# Nanobody side chains at the surface of a DUF305 protein

The target is a bacterial protein containing a DUF305 domain.

Target sequence: MKARNTLFAVLMLSLPAISAEHSEMKMTDMSTSASSQEYMAGMKDMHDKMMAAVNESDPDKAFAKGMVAHHEGAIAMAETELKYGKVPKMRKLAQDIIKAQKGEIEQMNKWLDSQK

Starting binder, a 122-residue nanobody: QVQLVESGGGLVQPGGSLRLSCAASGRNLFDSDNPLMAWFRQAPGQGLEAVATIFGVIGRTYYADSVKGRFTISRDNSKNTLYLQMNSLRAEDTAVYYCAAGDLAERRYEYWGQGTLVTVSS

Predicted complex (target, then binder):
């Protein structure tokens, strides 16, 4: 319970700072594990979609679009855990994350659709 | 009891295209919390190869290197159907193609179709 938010924040914060200063980012380094590559791809997609959401001038629409992208990124991380992870406690947490955020995404998308 | 039925295989020339369909019956496989579906193929004298996978709630995809950029997996929840669009076909794509469905949390493809033959020959 306490680790969910900390894990999320640490992963989002740790990506960009080190790679930019010493060498080119090695996003496609062949020595990187399959799970690491999959986590990185999901985080890039999430960040691109969240950045696009800030272009929305309506603050409620920006929230919904941004949080849908954020939740899809969280689900992608949880699915990568289900694909590669071995620890039952972490896999259980991943399944709980998927279930909870799926409902919230549906609610936000339904509201967004009603605004067009 | 879920059943998977493939269709759309046949003979095609190199460079051509085919679209495979996999109709599911019994249960809507795309409404689960952890959907996992794939197309596998088995060429003569070879083992099964996963060529395209679509998984999870958001429908992330994986492709084998040999088909990347040429094949596209997709799904239609309203028709309970999985598709494989195969473009720029090559002789080495000749195989029996199988549709499979399962659960990502279990890491298992529980349901399999009977297969559809794709032959790429000039």
């Amino acid at each position: 319970m306490k680790a969910r938010n900390t894990l999320f924040a640490v992963l989002m914060l740790s990506l960009p700072a080190i790679s930019a200063e010493h060498s080119e980012m090695k996003m496609t380094d062949m020595s990187t594990s399959a799970s690491s590559q999959e986590y990185m791809a999901g985080m890039k997609d999430m960040h691109d979609k969240m950045m696009a959401a800030v272009n929305e001038s309506d603050p409620d629409k920006a929230f919904a679009k941004g949080m849908v992208a954020h939740h899809e990124g969280a689900i992608a991380m949880a699915e990568t855990e289900l694909k590669y992870g071995k620890v039952p406690k972490m896999r259980k947490l991943a399944q709980d994350i998927i279930k909870a955020q799926k409902g919230e995404i549906e609610q936000m998308n339904k509201w967004l659709d009603s605004q067009k | 009891q879920v059943q998977l039925v493939e269709s759309g295989g046949g003979l095609v020339q190199p460079g051509g295209s085919l679209r495979l369909s996999c109709a599911a019956s019994g249960r809507n496989l795309f409404d689960s919390d952890n959907p996992l579906m794939a197309w596998f193929r088995q060429a003569p004298g070879q083992g099964l190869e996963a060529v395209a996978t679509i998984f999870g709630v958001i429908g992330r995809t994986y492709y084998a290197d040999s088909v990347k950029g040429r094949f596209t997996i997709s799904r239609d929840n309203s028709k309970n159907t999985l598709y494989l669009q195969m473009n720029s076909l090559r002789a080495e794509d000749t195989a029996v193609y199988y549709c499979a469905a399962g659960d990502l949390a279990e890491r298992r493809y529980e349901y399999w179709g009977q297969g559809t033959l794709v032959t790429v020959s000039s």

The site is mostly helical. It takes in target Glu38 and residues between Glu72 and Ile105, including a loop at Gly85 and Lys86. Numbering runs sequentially along each chain, without an antibody scheme, and CDR1, CDR2 and CDR3 are the nanobody's binding loops. All structures and binding changes here are computed predictions, not measurements.

Each design makes substitutions in the reference, the best binder so far, and is compared with it. The starting nanobody is the first reference.

## CDR2 and CDR3 along the helical face

Problem: If you try Ile58→His/Arg60→Met in CDR2, what outcome for binding do you anticipate?

Solution: A predicted decline. In the reference, Ile58 rests on target Glu72 and Ala76, while Arg60 forms salt bridges with target Glu38 and Glu79 and hydrogen bonds with Thr80 and the Ala76 backbone. Removing a positive charge from this acidic patch may contribute, but the design cannot be placed reliably, and the substitutions' effects cannot be separated.

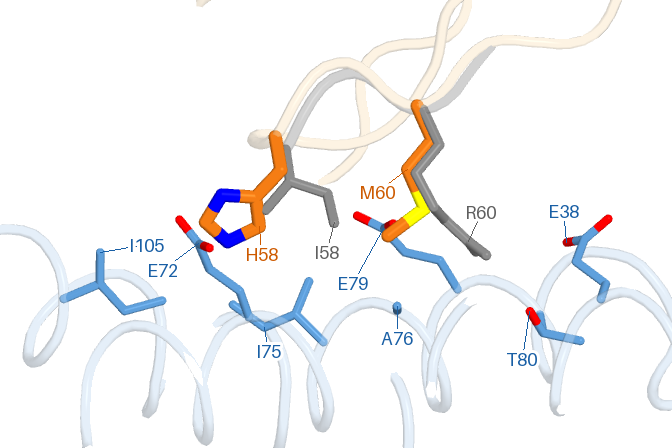
Ile58→His/Arg60→Met near target Glu38, Glu72, Ala76 and Glu79, with old side chains gray, new ones orange and target residues blue. These views use one predicted model apiece and draw its polar contacts as dashes; the text follows the consensus of the predictions, so the two can differ.

Problem: Is Arg107→Trp in CDR3 any cause for concern?

Solution: Yes, binding is predicted to worsen. Arg107 hydrogen-bonds to the backbone of target Leu82, Lys83 and Gly85, where a helix ends, despite the like charge of target Arg91 nearby. Tryptophan yields no dependable pose, and probably cannot match arginine's spread of hydrogen-bond donors.

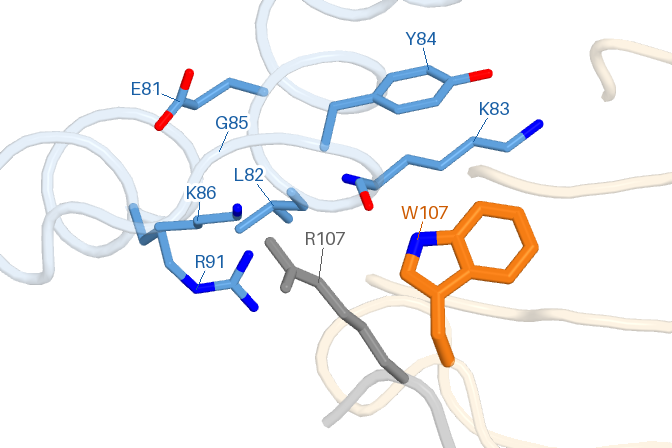
Arg107→Trp beside target Leu82, Lys83, Gly85 and Arg91.

Problem: Where does Gly56→Tyr/Ile58→Tyr in CDR2 land relative to the reference?

Solution: Below it in predicted binding. Gly56 only grazes target Glu79, and Ile58 lies against target Glu72 and Ala76. Two large rings might crowd the loop, or it might need glycine's flexibility, but the new arrangement is too uncertain to tell.

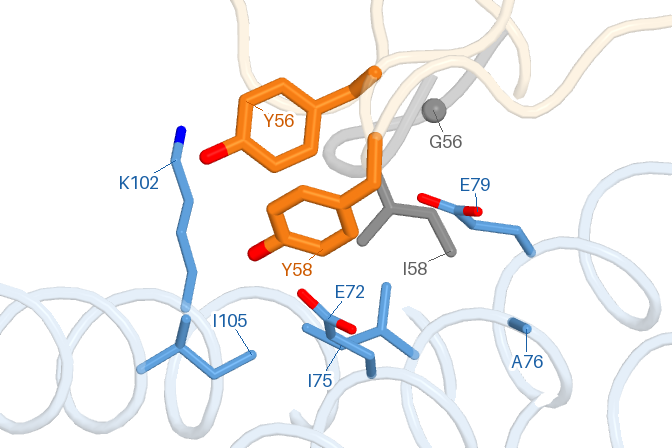
Gly56→Tyr/Ile58→Tyr with target Glu72, Ala76 and Glu79.

Problem: What is the binding verdict on Val57→Met/Leu104→Phe, in CDR2 and CDR3?

Solution: Unfavorable, with weaker binding expected. Val57 touches target Lys102 and makes a backbone hydrogen bond to Glu79, while Leu104 nestles among target Glu79, Leu82 and Lys83. Both replacements are hydrophobic but larger, suggesting a problem of fit, though no trustworthy pose confirms this.

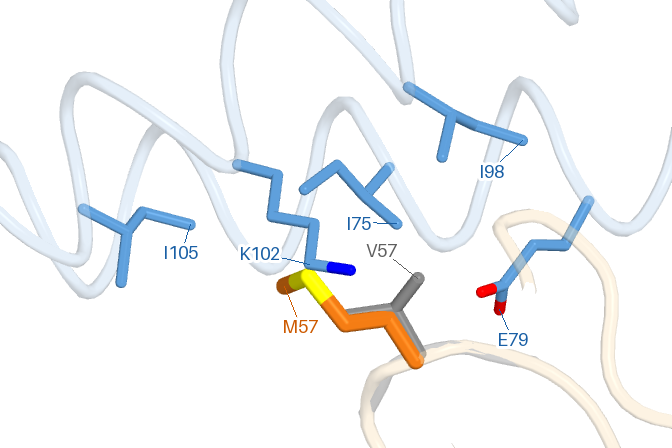
Val57→Met near target Ile75, Glu79 and Lys102.

## CDR1 and CDR3 near the target's basic residues

Problem: Is Asp33→Ser/Leu104→Arg, in CDR1 and CDR3, likely to strengthen binding?

Solution: No, it is predicted to weaken it. Serine lacks the charge behind Asp33's salt bridge with target Lys102, and arginine puts a positive charge where Leu104 meets target Lys83. Either could be costly, and the new contacts remain unresolved.

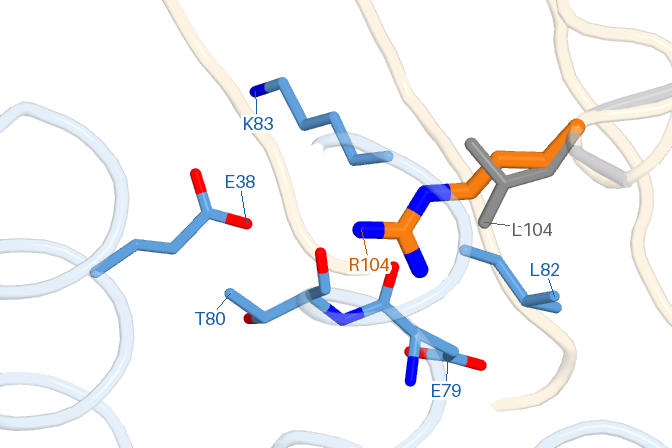
Leu104→Arg among target Glu79, Leu82 and Lys83.

Problem: Rate Asp33→Ile/Arg107→Asp, in CDR1 and CDR3: helps, hurts, or neutral?

Solution: It hurts modelled binding. Aspartate might seem a good partner for target Arg91, but it cannot donate Arg107's hydrogen bonds to the target backbone. Nor can isoleucine keep the salt bridge to target Lys102. With no clear pose, these explanations are inferences.

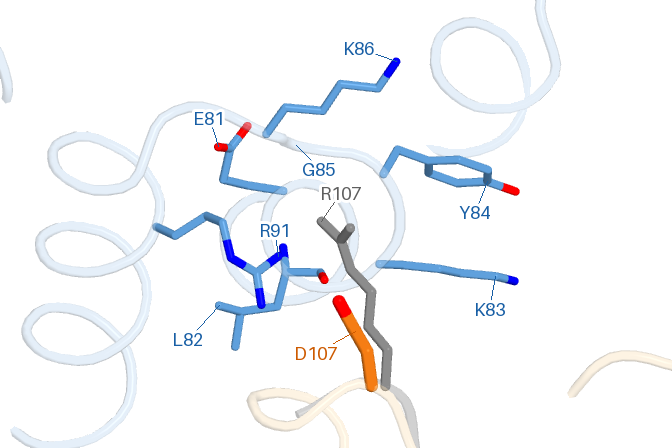
Arg107→Asp near target Lys83, Gly85 and Arg91.

Problem: What do you anticipate from Leu104→Asn/Ala105→Tyr in CDR3?

Solution: A decline in computed binding. Leu104 supplies nonpolar packing around target Leu82, while Ala105 fits against target Leu82 and Gln95 and bonds through its backbone to Arg91. The design's placement is uncertain, but added polarity at 104 or bulk at 105 could disturb this fit.

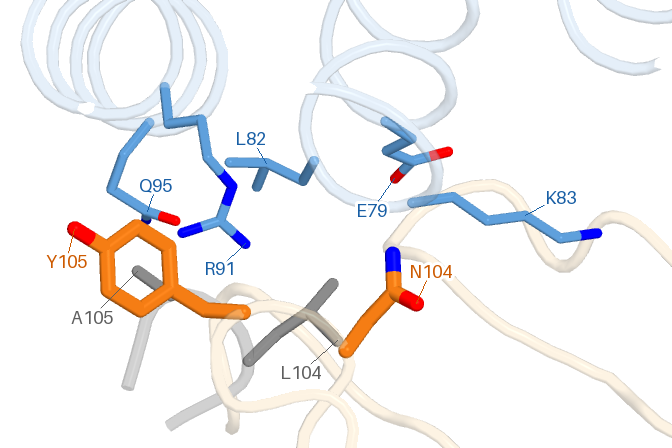
Leu104→Asn/Ala105→Tyr with target Leu82, Arg91 and Gln95.

Problem: Is there reason to worry about Arg107→Phe in CDR3?

Solution: Yes, weaker binding is predicted. The phenyl ring removes the like charge near target Arg91 but offers no donors to the backbone at the helix end. No convincing pose emerges, and the bonds presumably matter more than the repulsion.

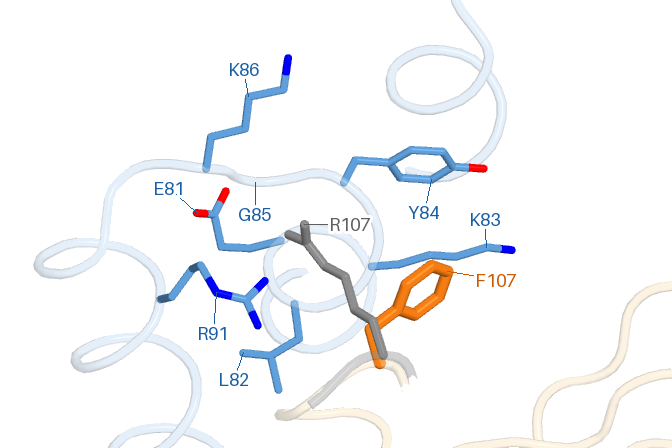
Arg107→Phe beside target Leu82, Gly85 and Arg91.

Problem: Where does Ser32→Arg/Arg107→Leu, in CDR1 and CDR3, stand against the reference?

Solution: Below it, by prediction. Ser32 just brushes target Lys102, so arginine there could meet repulsion, while leucine cannot reproduce Arg107's side-chain hydrogen bonds. Neither new residue can be located with confidence.

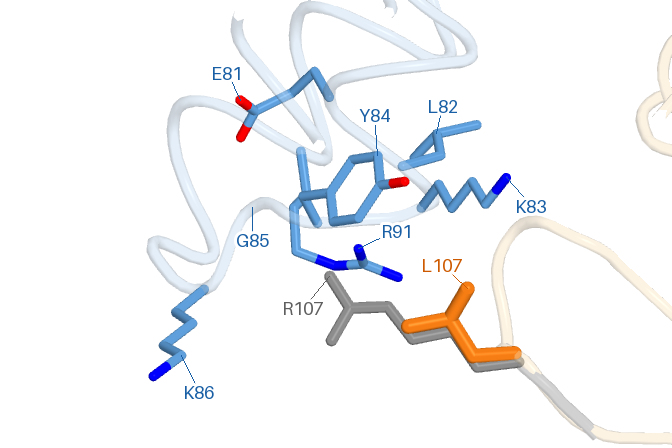
Arg107→Leu with target Leu82, Lys83 and Gly85.

## Polar contacts around target Glu79 and Lys83

Problem: What is the verdict on Arg60→His in CDR2?

Solution: Indifferent, with no real change predicted, so the reference stays. Arg60's salt bridges to target Glu38 and Glu79 disappear, but His60 lies against target Ala76 and Glu79 and hydrogen-bonds to the latter. The binder shifts, and its Ile58 gains packing and a backbone hydrogen bond with target Glu79, which may compensate.

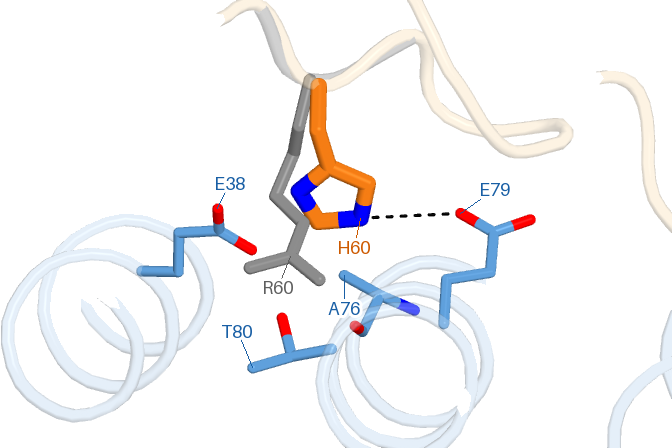
Arg60→His among target Glu38, Ala76, Glu79 and Thr80.

Problem: Is Arg107→Gln in CDR3 likely to strengthen binding?

Solution: No, the prediction is weaker binding. Glutamine can donate hydrogen bonds, yet the design has no well-defined pose. Polarity alone seems insufficient, and engaging the backbone of target Leu82, Lys83 and Gly85 may take arginine's reach or charge.

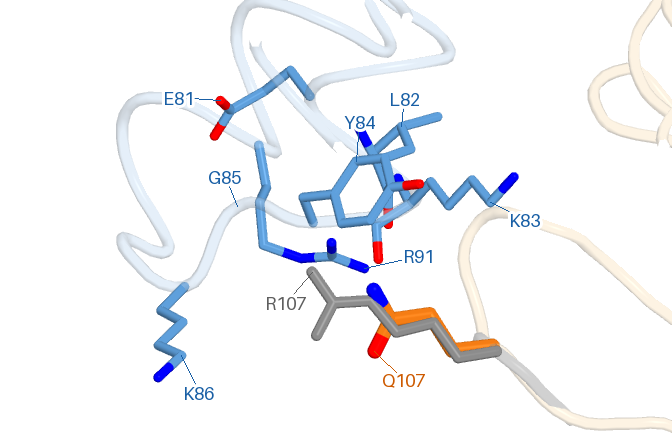
Arg107→Gln near target Leu82, Lys83 and Gly85.

Problem: Does Tyr62→Asp in CDR2 help, hurt, or make no difference?

Solution: It helps predicted binding, and this design becomes the reference. Tyr62 has no lasting target contact, whereas Asp62 forms a salt bridge with target Lys83. That attraction apparently outweighs the like charge of target Glu38 nearby. Elsewhere, binder Val57 gains contact with target Ile75, and binder Ile58 loses contact with target Ala76.

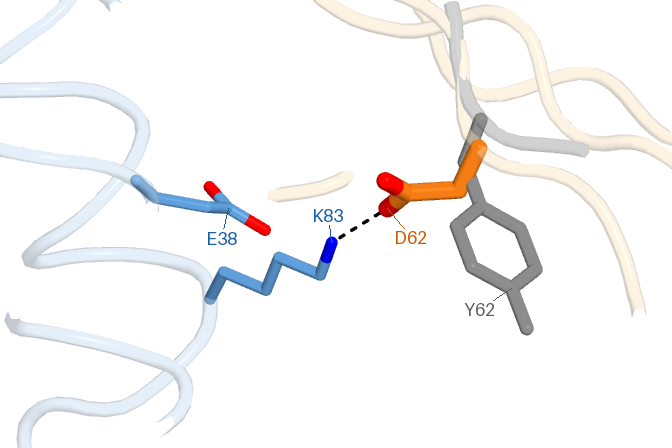
Tyr62→Asp with target Glu38 and Lys83.

## CDR1 and CDR2 around target Ile75 and Ile98

Problem: What outcome do you expect from Ser32→Trp/Val57→Arg, in CDR1 and CDR2?

Solution: A predicted decline. Trp32, like serine, hardly reaches target Lys102. Arg57 keeps valine's contact with target Ile75 and its backbone bond to Glu79 but no longer leans on Lys102, perhaps because both are positive. The binder also moves, and its Ile58 leaves target Glu72.

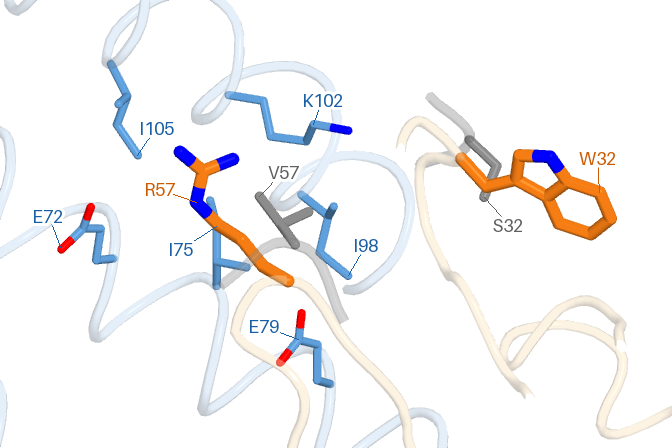
Ser32→Trp/Val57→Arg near target Ile75, Glu79 and Lys102.

Problem: Is Asn34→Phe/Met37→Leu in CDR1 any cause for concern?

Solution: No, it is expected to enhance binding, and both substitutions join Asp62 in the reference. Asn34 only skims target Leu82, Gln95 and Ile98, whereas Phe34 packs against them and Lys99. Covering this largely nonpolar patch is the likelier explanation, since position 37 makes no steady target contact before or after, but neither substitution is tested alone.

Binder Asp33 also gains contact with target Lys99, and binder Ile58 with target Ile75 and Ala76. Meanwhile, binder Arg60 loses its salt bridge to target Glu79, and binder Ala105 its contact with target Leu82.

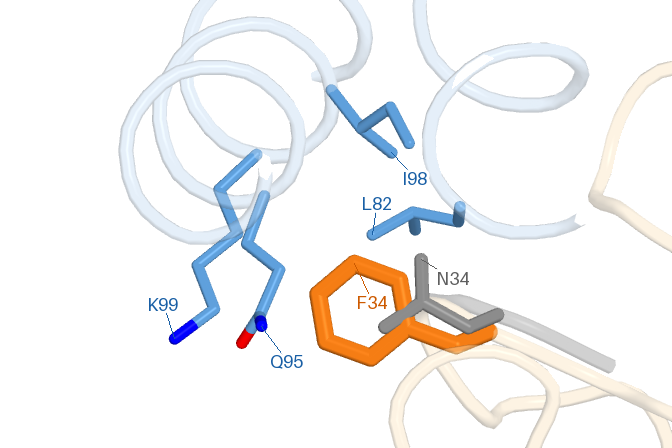
Asn34→Phe among target Leu82, Gln95, Ile98 and Lys99.

Problem: Where does Ser32→Asp/Ile58→Phe, in CDR1 and CDR2, land relative to the reference?

Solution: Above it in predicted binding, so both substitutions are carried forward. Phe58 retains isoleucine's packing with target Glu72 and Ile75 but gives up Ala76 and Glu79, including a backbone hydrogen bond to the latter. As the binder repositions, its Arg60 settles against target Glu79 and regains that salt bridge. Asp32, like serine, scarcely touches target Lys102, although their opposite charges may attract. The contacts do not show which substitution is responsible.

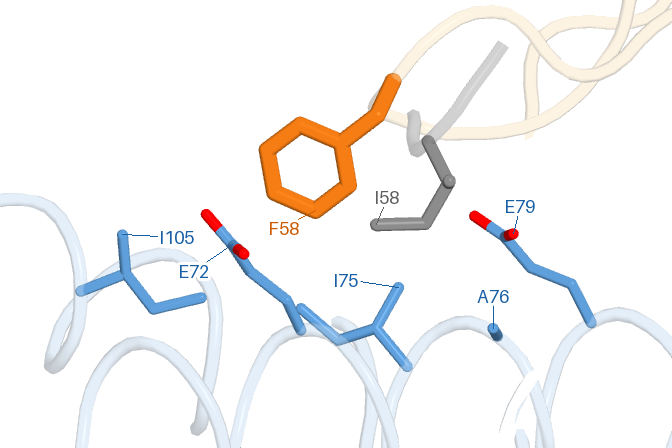
Ile58→Phe beside target Glu72, Ile75, Ala76 and Glu79.

## CDR3 and its partner loops

Problem: What is the verdict on Asp33→Ile/Arg107→Asp when made in this reference?

Solution: Unfavorable, with far weaker binding predicted. Asp33 now rests on target Lys99 as well as pairing with Lys102, and Arg107 still bonds to the helix end. The design again lacks a reliable pose, suggesting that gains elsewhere cannot cover for this pair of substitutions.

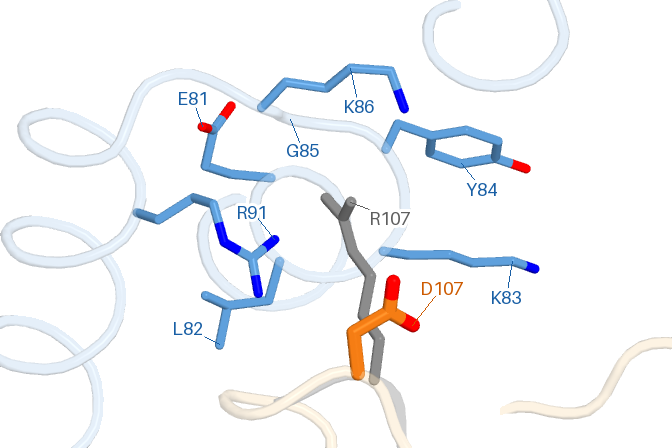
Arg107→Asp beside target Leu82, Lys83, Gly85 and Arg91.

Problem: Is Val57→Lys/Ala105→Tyr, in CDR2 and CDR3, likely to strengthen binding?

Solution: No, it is predicted to weaken it greatly. Lys57 keeps the backbone bond to target Glu79 but loses valine's contact with Ile75 and lies against the like-charged Lys102. Tyr105 preserves alanine's contacts and adds packing with target Leu82 and Arg91, while the pose changes. Repulsion or crowding may contribute, but the contacts do not fully explain so large a drop.

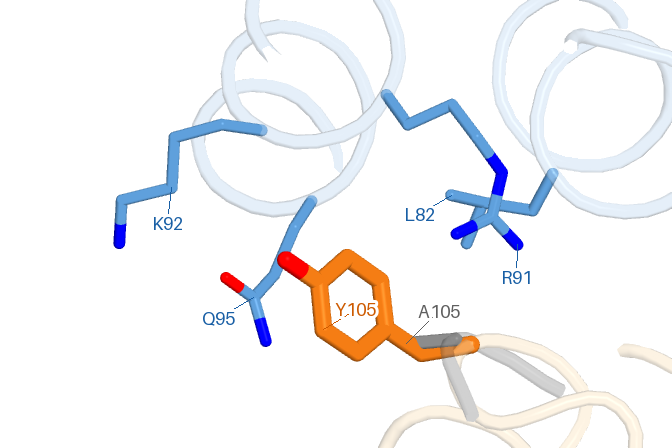
Ala105→Tyr near target Leu82, Arg91 and Gln95.

Problem: Rate Phe34→Tyr/Leu104→Trp, in CDR1 and CDR3: helps, hurts, or neutral?

Solution: It hurts computed binding severely. Phe34 and Leu104 both touch target Leu82, so an added hydroxyl and a much larger ring may overfill their shared space. No credible pose is available to check this.

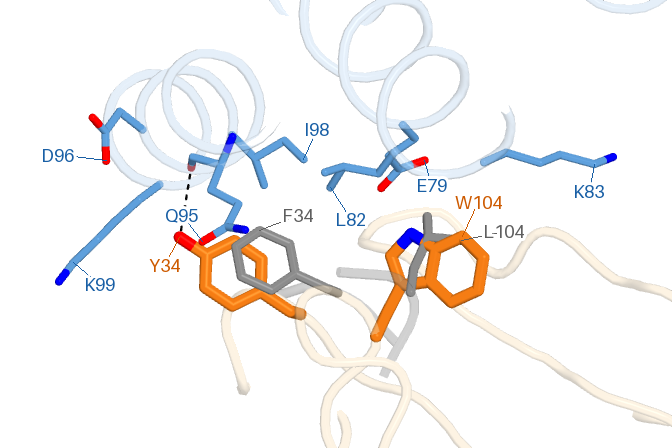
Phe34→Tyr/Leu104→Trp with target Leu82, Lys83, Gln95 and Ile98.

## The whole interface

The best design carries Ser32→Asp/Asn34→Phe/Met37→Leu/Ile58→Phe/Tyr62→Asp. It is predicted to bind far better than the starting nanobody, and its interface is modelled with confidence.

Final sequence: QVQLVESGGGLVQPGGSLRLSCAASGRNLFDDDFPLLAWFRQAPGQGLEAVATIFGVFGRTDYADSVKGRFTISRDNSKNTLYLQMNSLRAEDTAVYYCAAGDLAERRYEYWGQGTLVTVSS

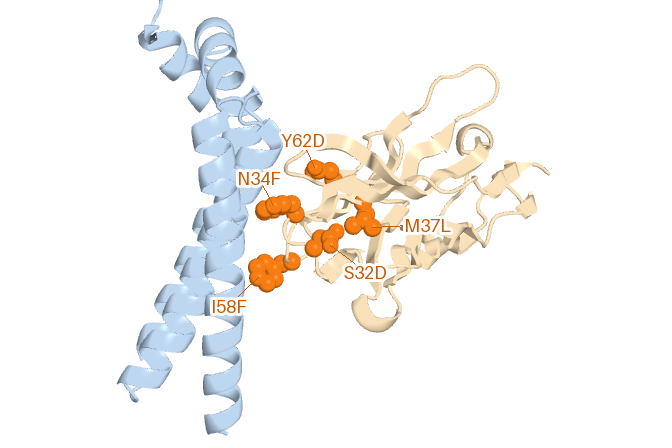
The final complex, with the target pale blue, the binder pale orange and side chains that differ from the start as orange spheres.

The predictions favor well-fitted hydrophobic groups alongside complementary charges. Binder Phe34 and Leu104 cover the surface around target Leu82, while binder Val57 and Phe58 meet target Ile75. Aspartates at binder positions 33 and 62 pair with target Lys102 and Lys83, respectively. Binder Arg60 engages target Glu38 and Glu79, although histidine does about as well in the starting nanobody. The clearest preference is for arginine at binder position 107, bonding to the backbone at the helix end, where tryptophan, phenylalanine and glutamine each lower predicted binding on their own.

Other cautions are less certain because they come from paired substitutions. The predictions favor keeping the binder's Asp33 and Leu104, leaving its positions 56 and 105 small, and avoiding a positive charge at position 57, next to target Lys102.